# A nanobody at the surface of CheW

Our target is the chemotaxis protein CheW from Haloarculaceae, possibly just one domain of it: MTAAVAGDALPEQVLEFTLGAERYCVGLDDVEEIVTADSVTPLPNTAPAVAGVMDLRGSTTTIIDPSVVLEVPDTHQYQQVVVFDGEDRLGWLVDSVERVSGFRDAAVDTVPDSPYLNGVISDDGQFTIWLDPAAVTSAVDAA

Our starting binder is this nanobody: EVQLVESGGGVVQPGGSLRLSCVASRIDFDGVFMAWYRQTPGNQRDWLATIKYNGRTKYADSVKGRFTVSRDNAKNTVYLQMNSLRPEDTALYYCRDVIYNYWGQGTLVTVSS

Modelled complex:
Amino acid sequence: MTAAVAGDALPEQVLEFTLGAERYCVGLDDVEEIVTADSVTPLPNTAPAVAGVMDLRGSTTTIIDPSVVLEVPDTHQYQQVVVFDGEDRLGWLVDSVERVSGFRDAAVDTVPDSPYLNGVISDDGQFTIWLDPAAVTSAVDAA
Amino acid sequence: EVQLVESGGGVVQPGGSLRLSCVASRIDFDGVFMAWYRQTPGNQRDWLATIKYNGRTKYADSVKGRFTVSRDNAKNTVYLQMNSLRPEDTALYYCRDVIYNYWGQGTLVTVSS
């Protein structure tokens, strides 16, 4: 086992959220807080995935629409922002945050040739798409 | 449904210490990130510190080195140990569940000579 797999291992806990008709998750350790998506200020002349900015904790946070990167069909029900823990102040617009879950016994299927997914979690007939937030965010910058 | 109750506030002289507690009920504490905020009249609530479910912490620069957040998961409780208190630390102190966005009612800390 190499040291490089720490970000690829299924976290003990994940934050589940929705985009369109599908359920997604990210590792809970990546999350700093959840806020309401009612004060995002759009910015002109930015990458398509940049929804705008918010003022959080006295600092400007860049708000990303991950559905653009993930090519999820248009959604119009963004209710919350998932704010990520990290040096850059970034948040994602999501339709809704559902729950914190532990999937320790769930089956995880890897998805070949998907740069944004760590895998798909199967639990009780429910599928949850496990995202790599750094990969998604890097795609915004490369656009 | 979720209730967060802060306690431990009071009056203390500059240089003194207080320990605040926040007891959470009706919540799955395993996934709870708890944060402490404070508010002075006419101002927004200022973030002070966060403790994640796994014990990792972050602090605002204004309190780093003086305040320590900790948690006791068996008691569904987070603590804020406040040392070297200054008059500008006078405020209403709140705990918050930063994932599910619940707030307590606050506990008053007054630092006066």

Residues are numbered sequentially along each chain, not by an antibody scheme. All structures and binding changes here are computed, and none is confirmed by measurement.

The site mixes acidic side chains, CheW's Asp29, Glu32, Glu33 and Asp85, with the hydrophobic Leu28, Val31 and Ile34. The nanobody's CDR1 sits near Leu28 and Val31, while CDR2 meets Asp29, Glu32 and Asp85. CDR3 runs along the strand carrying Glu33 and Ile34. Every swap is in the nanobody, and each trial is compared with the reference, the best design so far.

## The strand edge and the CDR1 contact

Our first trial pairs Val98Leu with Tyr100Phe. Val98 rests against CheW's Glu33 and makes a backbone-to-backbone hydrogen bond with Ile34, while Tyr100 hydrogen-bonds to the backbone of CheW's Val100. Computed for this pair: tighter binding to the target. Leucine keeps the valine's contacts, and phenylalanine gives up the hydrogen bond to lie against CheW's Arg99. Packing may be worth more here than a hydroxyl, but we cannot separate the swaps. Both enter the reference.

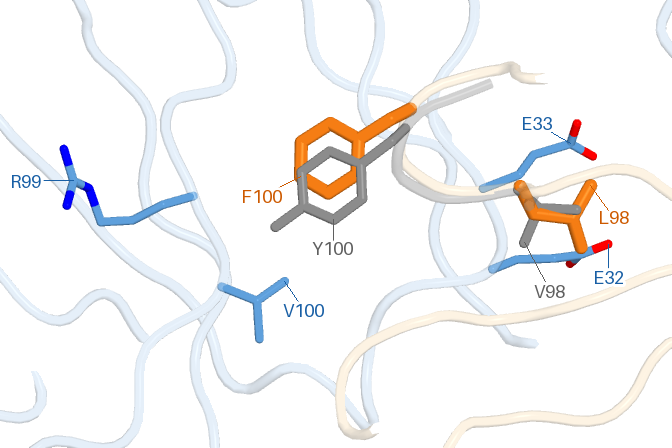
Val98Leu and Tyr100Phe near CheW's Glu32, Glu33, Arg99 and Val100, with old side chains in gray, new ones in orange and target residues in blue. The close-ups each come from a single predicted structure, whose polar contacts are dashed; the text follows the consensus of the predictions, so the two can differ.

Next come Gly31Val and Lys58Leu. Gly31 only grazes CheW's Gln13, Leu28 and Val100, whereas Lys58 forms salt bridges with Glu32 and Asp85. Should these swaps be made, recognition of the target is predicted to deteriorate. The valine does settle against Gln13 and Val100, but the leucine finds no lasting partner. The nanobody's Lys52 and Ile99 also lose contacts. Removing a positive charge from an acidic patch is a likely cost, though the valine may contribute. The reference stands.

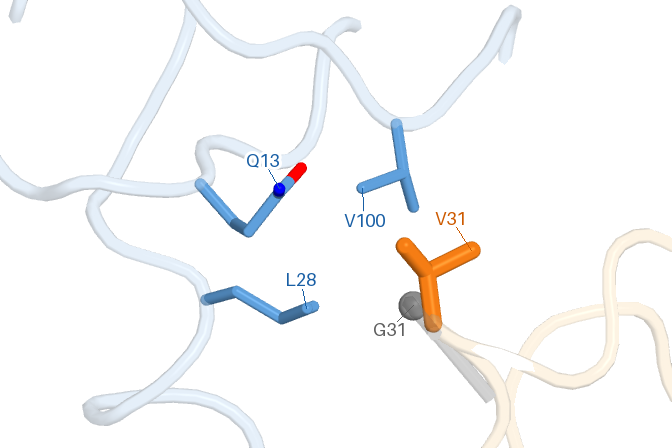
Gly31Val beside CheW's Gln13, Leu28 and Val100.

Now take Leu98Ile alone, at the residue that lies on CheW's Glu33 and pairs with the Ile34 backbone. With it introduced, predicted affinity falls sharply, and no reliable binding arrangement emerges. Branching near the backbone cannot be the whole explanation, because the original valine branches there too. The contacts leave this unexplained, and we keep leucine.

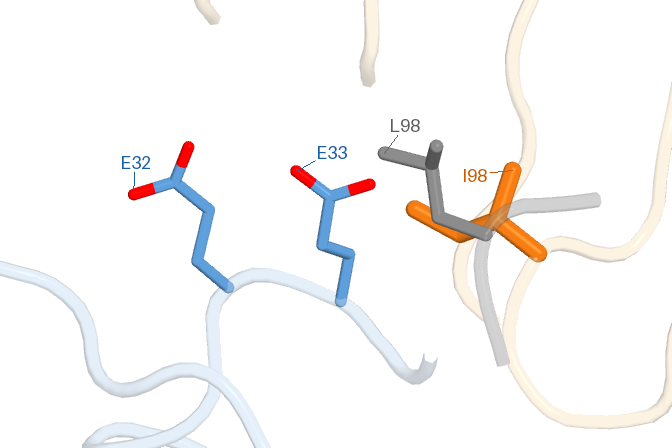
Leu98Ile beside CheW's Glu32 and Glu33.

We turn to Phe33His, in CDR1, where the phenylalanine packs against CheW's Leu28, Val31 and Glu32. In silico, this variant's affinity improves greatly over the reference. Histidine still touches Leu28 and Glu32, and adds hydrogen bonds to the backbone of Leu28 and Val31. The inference is that a ring with polar nitrogens satisfies backbone groups that phenylalanine can only cover.

The neighbors adjust too. The nanobody's Lys52 and Arg56 gain salt bridges to CheW's Asp29, although Lys52 and Tyr53 each give up a hydrogen bond, and its Ile99 shifts from Ile34 to Leu28. His33 joins the reference.

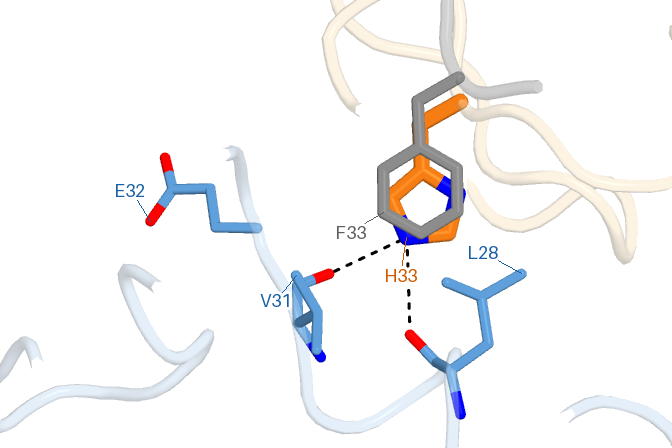
Phe33His against CheW's Leu28, Val31 and Glu32.

In the same loop we try Asp30Ser with Val32Ala. Asp30 just brushes CheW's Gln13, and Val32 has no persistent contact. For binding to the target, the pair is predicted to be beneficial. Neither new residue engages CheW any further, but the nanobody's Ile99 regains Ile34, and its Asn101 now hydrogen-bonds to that residue's backbone. The effect looks indirect, perhaps through the way the loops settle together. We carry both swaps forward.

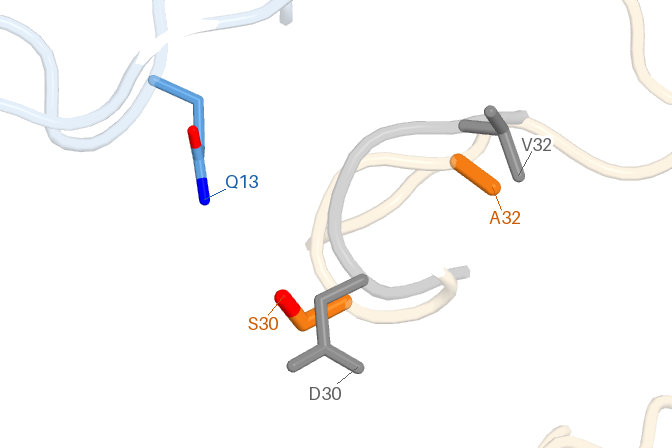
Asp30Ser and Val32Ala, with CheW's Gln13.

## The acidic patch

This trial combines Thr50Arg and Leu98Arg. Thr50 hardly reaches CheW's Arg57, and Leu98 holds its place on Glu33 and Ile34. Computed for the two arginines: essentially unaltered binding. Arg50 forms salt bridges with CheW's Glu32 and Asp85, and Arg98 with Glu32 and Glu33, while keeping the backbone bond.

But the nanobody's Arg56 loses Asp85, its Lys58 loses Glu32, and its Trp47 leaves CheW's Arg57, which now has the like charge of Arg98 nearby. The newcomers seem largely to take over partners that were already engaged. The reference is unchanged.

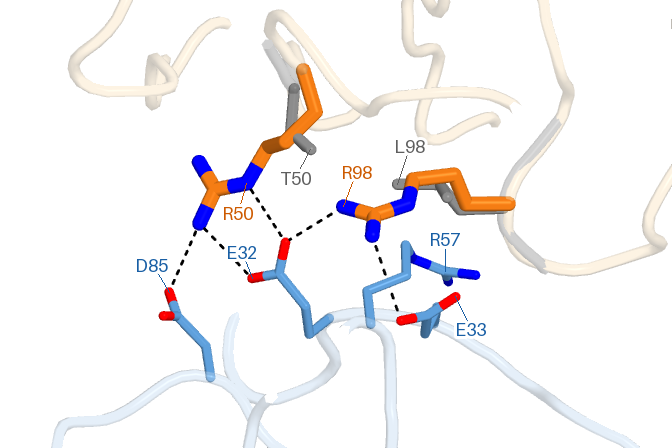
Leu98Arg and Thr50Arg among CheW's Glu32, Glu33, Arg57 and Asp85.

Consider Arg56Lys. The arginine lies against CheW's Asp29 and forms salt bridges with both Asp29 and Asp85. Should this swap be made, recognition is expected to continue much as before. Lysine keeps Asp29 and lets go of Asp85, which suggests that this particular link to Asp85 is dispensable. With no clear gain, we retain arginine.

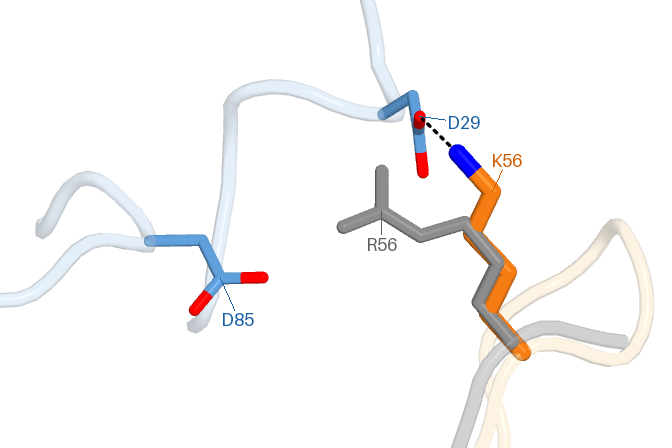
Arg56Lys near CheW's Asp29 and Asp85.

Next are Lys52Asp and Tyr53Ser. Lys52 forms salt bridges with CheW's Asp29 and Asp85 and hydrogen-bonds to the Asp29 backbone. Tyr53 lies across Gln13, Leu28 and Asp29. With these swaps introduced, modelled affinity drops steeply, and the nanobody has no dependable placement. An aspartate would face acidic residues, and a serine would leave much of the tyrosine's surface uncovered. Either could be responsible, and we take neither.

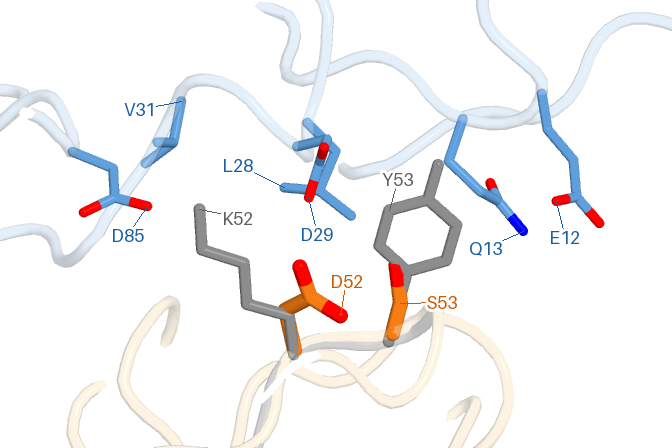
Lys52Asp and Tyr53Ser, laid onto the earlier design's pose, with CheW's Gln13, Leu28, Asp29 and Asp85.

## Around CheW's Leu28 and Ile34

Now we pair Thr50Lys with Ile99Leu. Thr50 is at the fringe of CheW's Arg57, while Ile99 packs against both Leu28 and Ile34. In silico, affinity declines markedly relative to the reference. Lys50 forms salt bridges with CheW's Glu32 and Asp85, but Leu99 keeps only Ile34. The nanobody's Asn101 loses its backbone bond, and its Arg56 loses Asp85. Since arginine at 50 was tolerated in another pairing, suspicion leans toward the changed shape at 99, without proof. Both swaps are set aside.

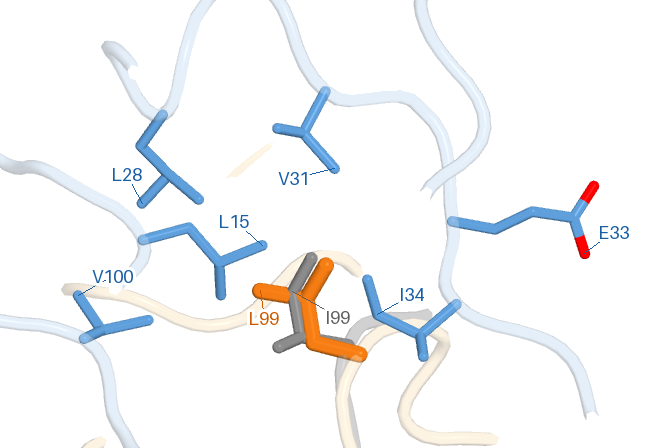
Ile99Leu among CheW's Leu15, Leu28, Val31 and Ile34.

His33Ser changes the ring that rests on CheW's Leu28 and hydrogen-bonds to the backbone of Leu28 and Val31. For binding, this swap is predicted to be detrimental. Serine holds no stable contact, and the nanobody's Lys52 loses its salt bridge to Asp29, although Lys52 and Tyr53 each recover a hydrogen bond. Set beside phenylalanine, this suggests that the position needs reach and polarity together. Histidine stays.

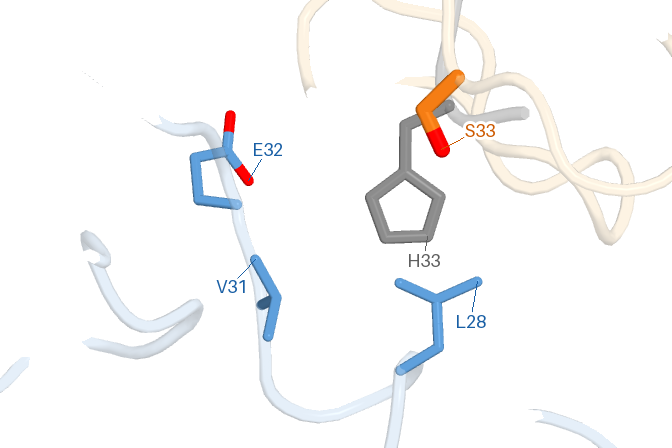
His33Ser near CheW's Leu28, Val31 and Glu32.

Back in CDR3, we try Leu98Phe and Phe100Val. Leu98 sits on the strand at CheW's Glu33 and Ile34, and Phe100 now covers Arg99 and Val100. Computed for this combination: much weaker binding, with no trustworthy model of the complex. A rigid ring at 98 might crowd the strand, and a valine at 100 might fall short of its partners. We cannot tell which matters, and the reference holds.

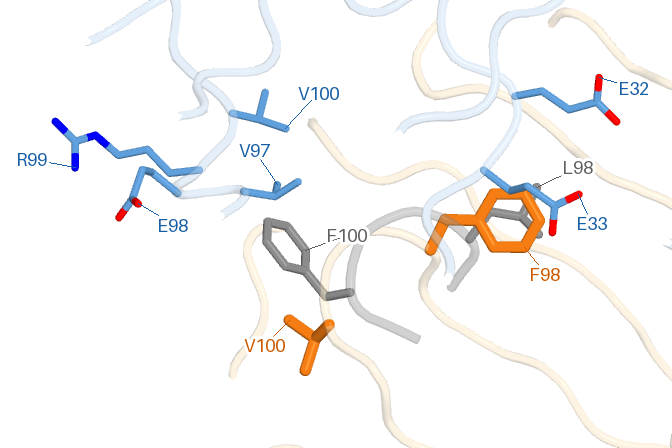
Leu98Phe and Phe100Val, with CheW's Glu32, Glu33, Arg99 and Val100.

Here are Tyr53Arg and Ile99Val. The tyrosine covers CheW's Gln13, Leu28 and Asp29, and the isoleucine spans Leu28 and Ile34. Should both swaps be made, recognition is predicted to deteriorate severely. Arg53 looks well connected, with salt bridges to CheW's Glu12 and Asp29 and a hydrogen bond to Gln13. Yet the nanobody's Lys52 loses its salt bridge to Asp29, its Asn54 loses a hydrogen bond there, and the shorter Val99 misses Leu28. Competition for Asp29 and poorer packing are both plausible causes. We adopt neither swap.

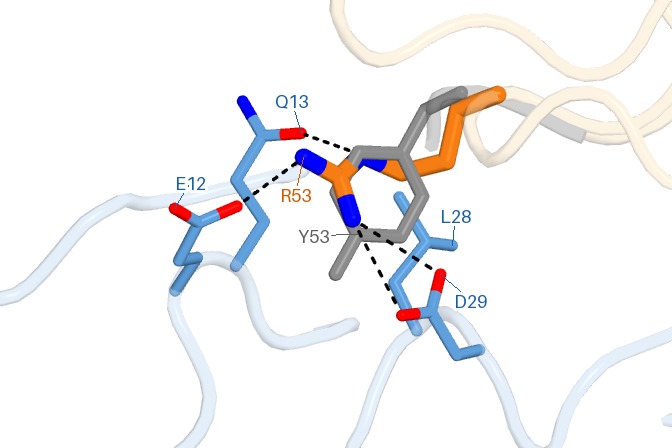
Tyr53Arg near CheW's Glu12, Gln13, Leu28 and Asp29.

Then comes Arg56Val with Ile99Met. Arg56 engages CheW's Asp29 and Asp85, and Ile99 again starts out against Leu28 and Ile34. With this pair introduced, computed affinity falls a long way. Val56 has no regular partner, and methionine touches CheW's Val31, Glu33 and Ile34 but not Leu28. The nanobody's Lys52 also loses its Asp29 salt bridge, and its Asn101 loses the backbone bond. Lost charge and altered packing probably both count, so the reference remains.

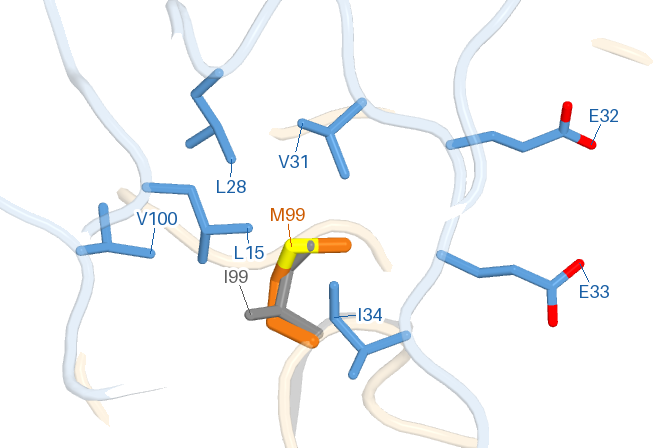
Ile99Met among CheW's Leu28, Val31, Glu33 and Ile34.

Ile99Pro changes that same residue between CheW's Leu28 and Ile34, this time alone. In silico, affinity declines drastically, and no convincing bound arrangement is found. Proline would shorten the side chain's reach and constrain the backbone right beside residue 98, which pairs with CheW's strand. That is a likely explanation, and we keep isoleucine.

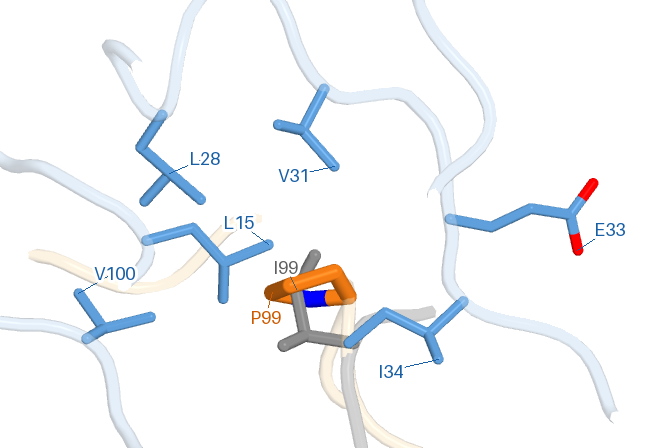
Ile99Pro near CheW's Leu28, Val31 and Ile34.

## Beside CheW's Glu33 and Gln13

We now combine Ser30Asp, restoring the starting residue, with Leu98Ala. Ser30 skims CheW's Gln13, and Leu98 contacts Glu33 and the Ile34 backbone. For binding, the pair is predicted to be about neutral. Asp30 makes no sustained contact, while even alanine keeps both of the leucine's interactions. Unless the swaps offset each other, the backbone at 98 seems to matter more than a large side chain. The reference does not change.

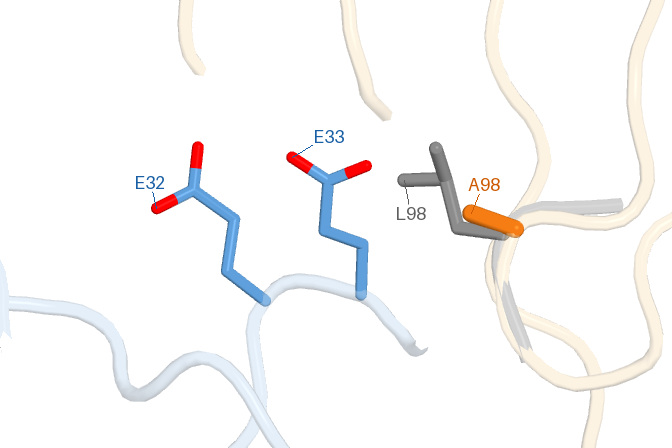
Leu98Ala beside CheW's Glu32 and Glu33.

Take Tyr53Phe with Asn54Phe. Tyr53 lies on CheW's Gln13, Leu28 and Asp29, and Asn54 hydrogen-bonds to Asp29. Computed for these swaps: far weaker binding. Phe53 keeps Gln13 and Leu28 but leaves Asp29, Phe54 finds nothing to hold, and the nanobody's Arg56 no longer packs against Asp29. Stripping polar groups from around that carboxylate is the probable cost, though neither swap is tested alone. Both are dropped.

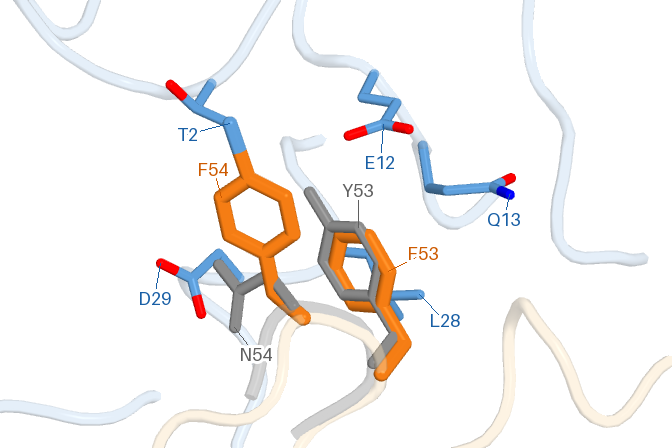
Tyr53Phe and Asn54Phe near CheW's Gln13, Leu28 and Asp29.

## What this surface asks for

The best design overall carries Asp30Ser, Val32Ala, Phe33His, Val98Leu and Tyr100Phe. It is predicted to bind far better than the start, with a confidently modelled interface.

Here is its sequence: EVQLVESGGGVVQPGGSLRLSCVASRIDFSGAHMAWYRQTPGNQRDWLATIKYNGRTKYADSVKGRFTVSRDNAKNTVYLQMNSLRPEDTALYYCRDLIFNYWGQGTLVTVSS

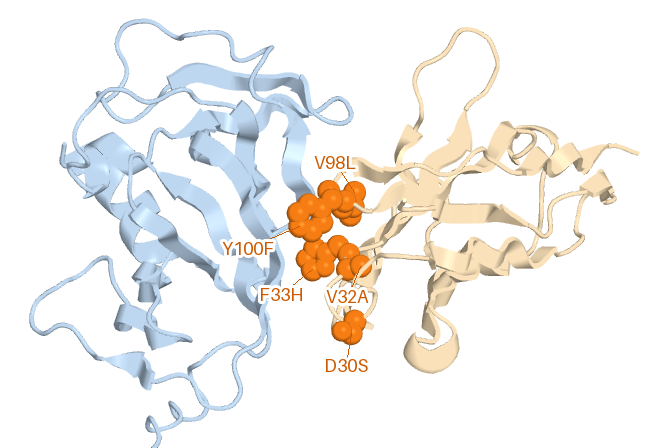
The whole final complex, with CheW in pale blue, the nanobody in pale orange and side chains that differ from the start as orange spheres.

The predictions favor histidine at nanobody position 33, a ring that both packs and hydrogen-bonds to the backbone of CheW's Leu28 and Val31. In CDR2 they favor positive side chains at 52, 56 and 58, facing CheW's Asp29, Glu32 and Asp85, with either arginine or lysine at 56. The polar Tyr53 and Asn54 complete the surroundings of Asp29.

In CDR3 they favor keeping the hydrogen bonds from Arg96, residue 98 and Asn101 to the backbone of CheW's Ile34, along with Arg96's salt bridge to Glu33. Position 98 appears to accept leucine, alanine or arginine. Isoleucine is preferred at 99, where it spans CheW's Leu28 and Ile34, and phenylalanine at 100 covers CheW's Arg99 and Val100.

They argue against isoleucine at 98, proline at 99 and serine at 33. On the less certain evidence of paired swaps, they also discourage other replacements at 99, acidic or hydrophobic residues in place of CDR2's positive and polar ones, and extra charges that merely compete for acids already paired.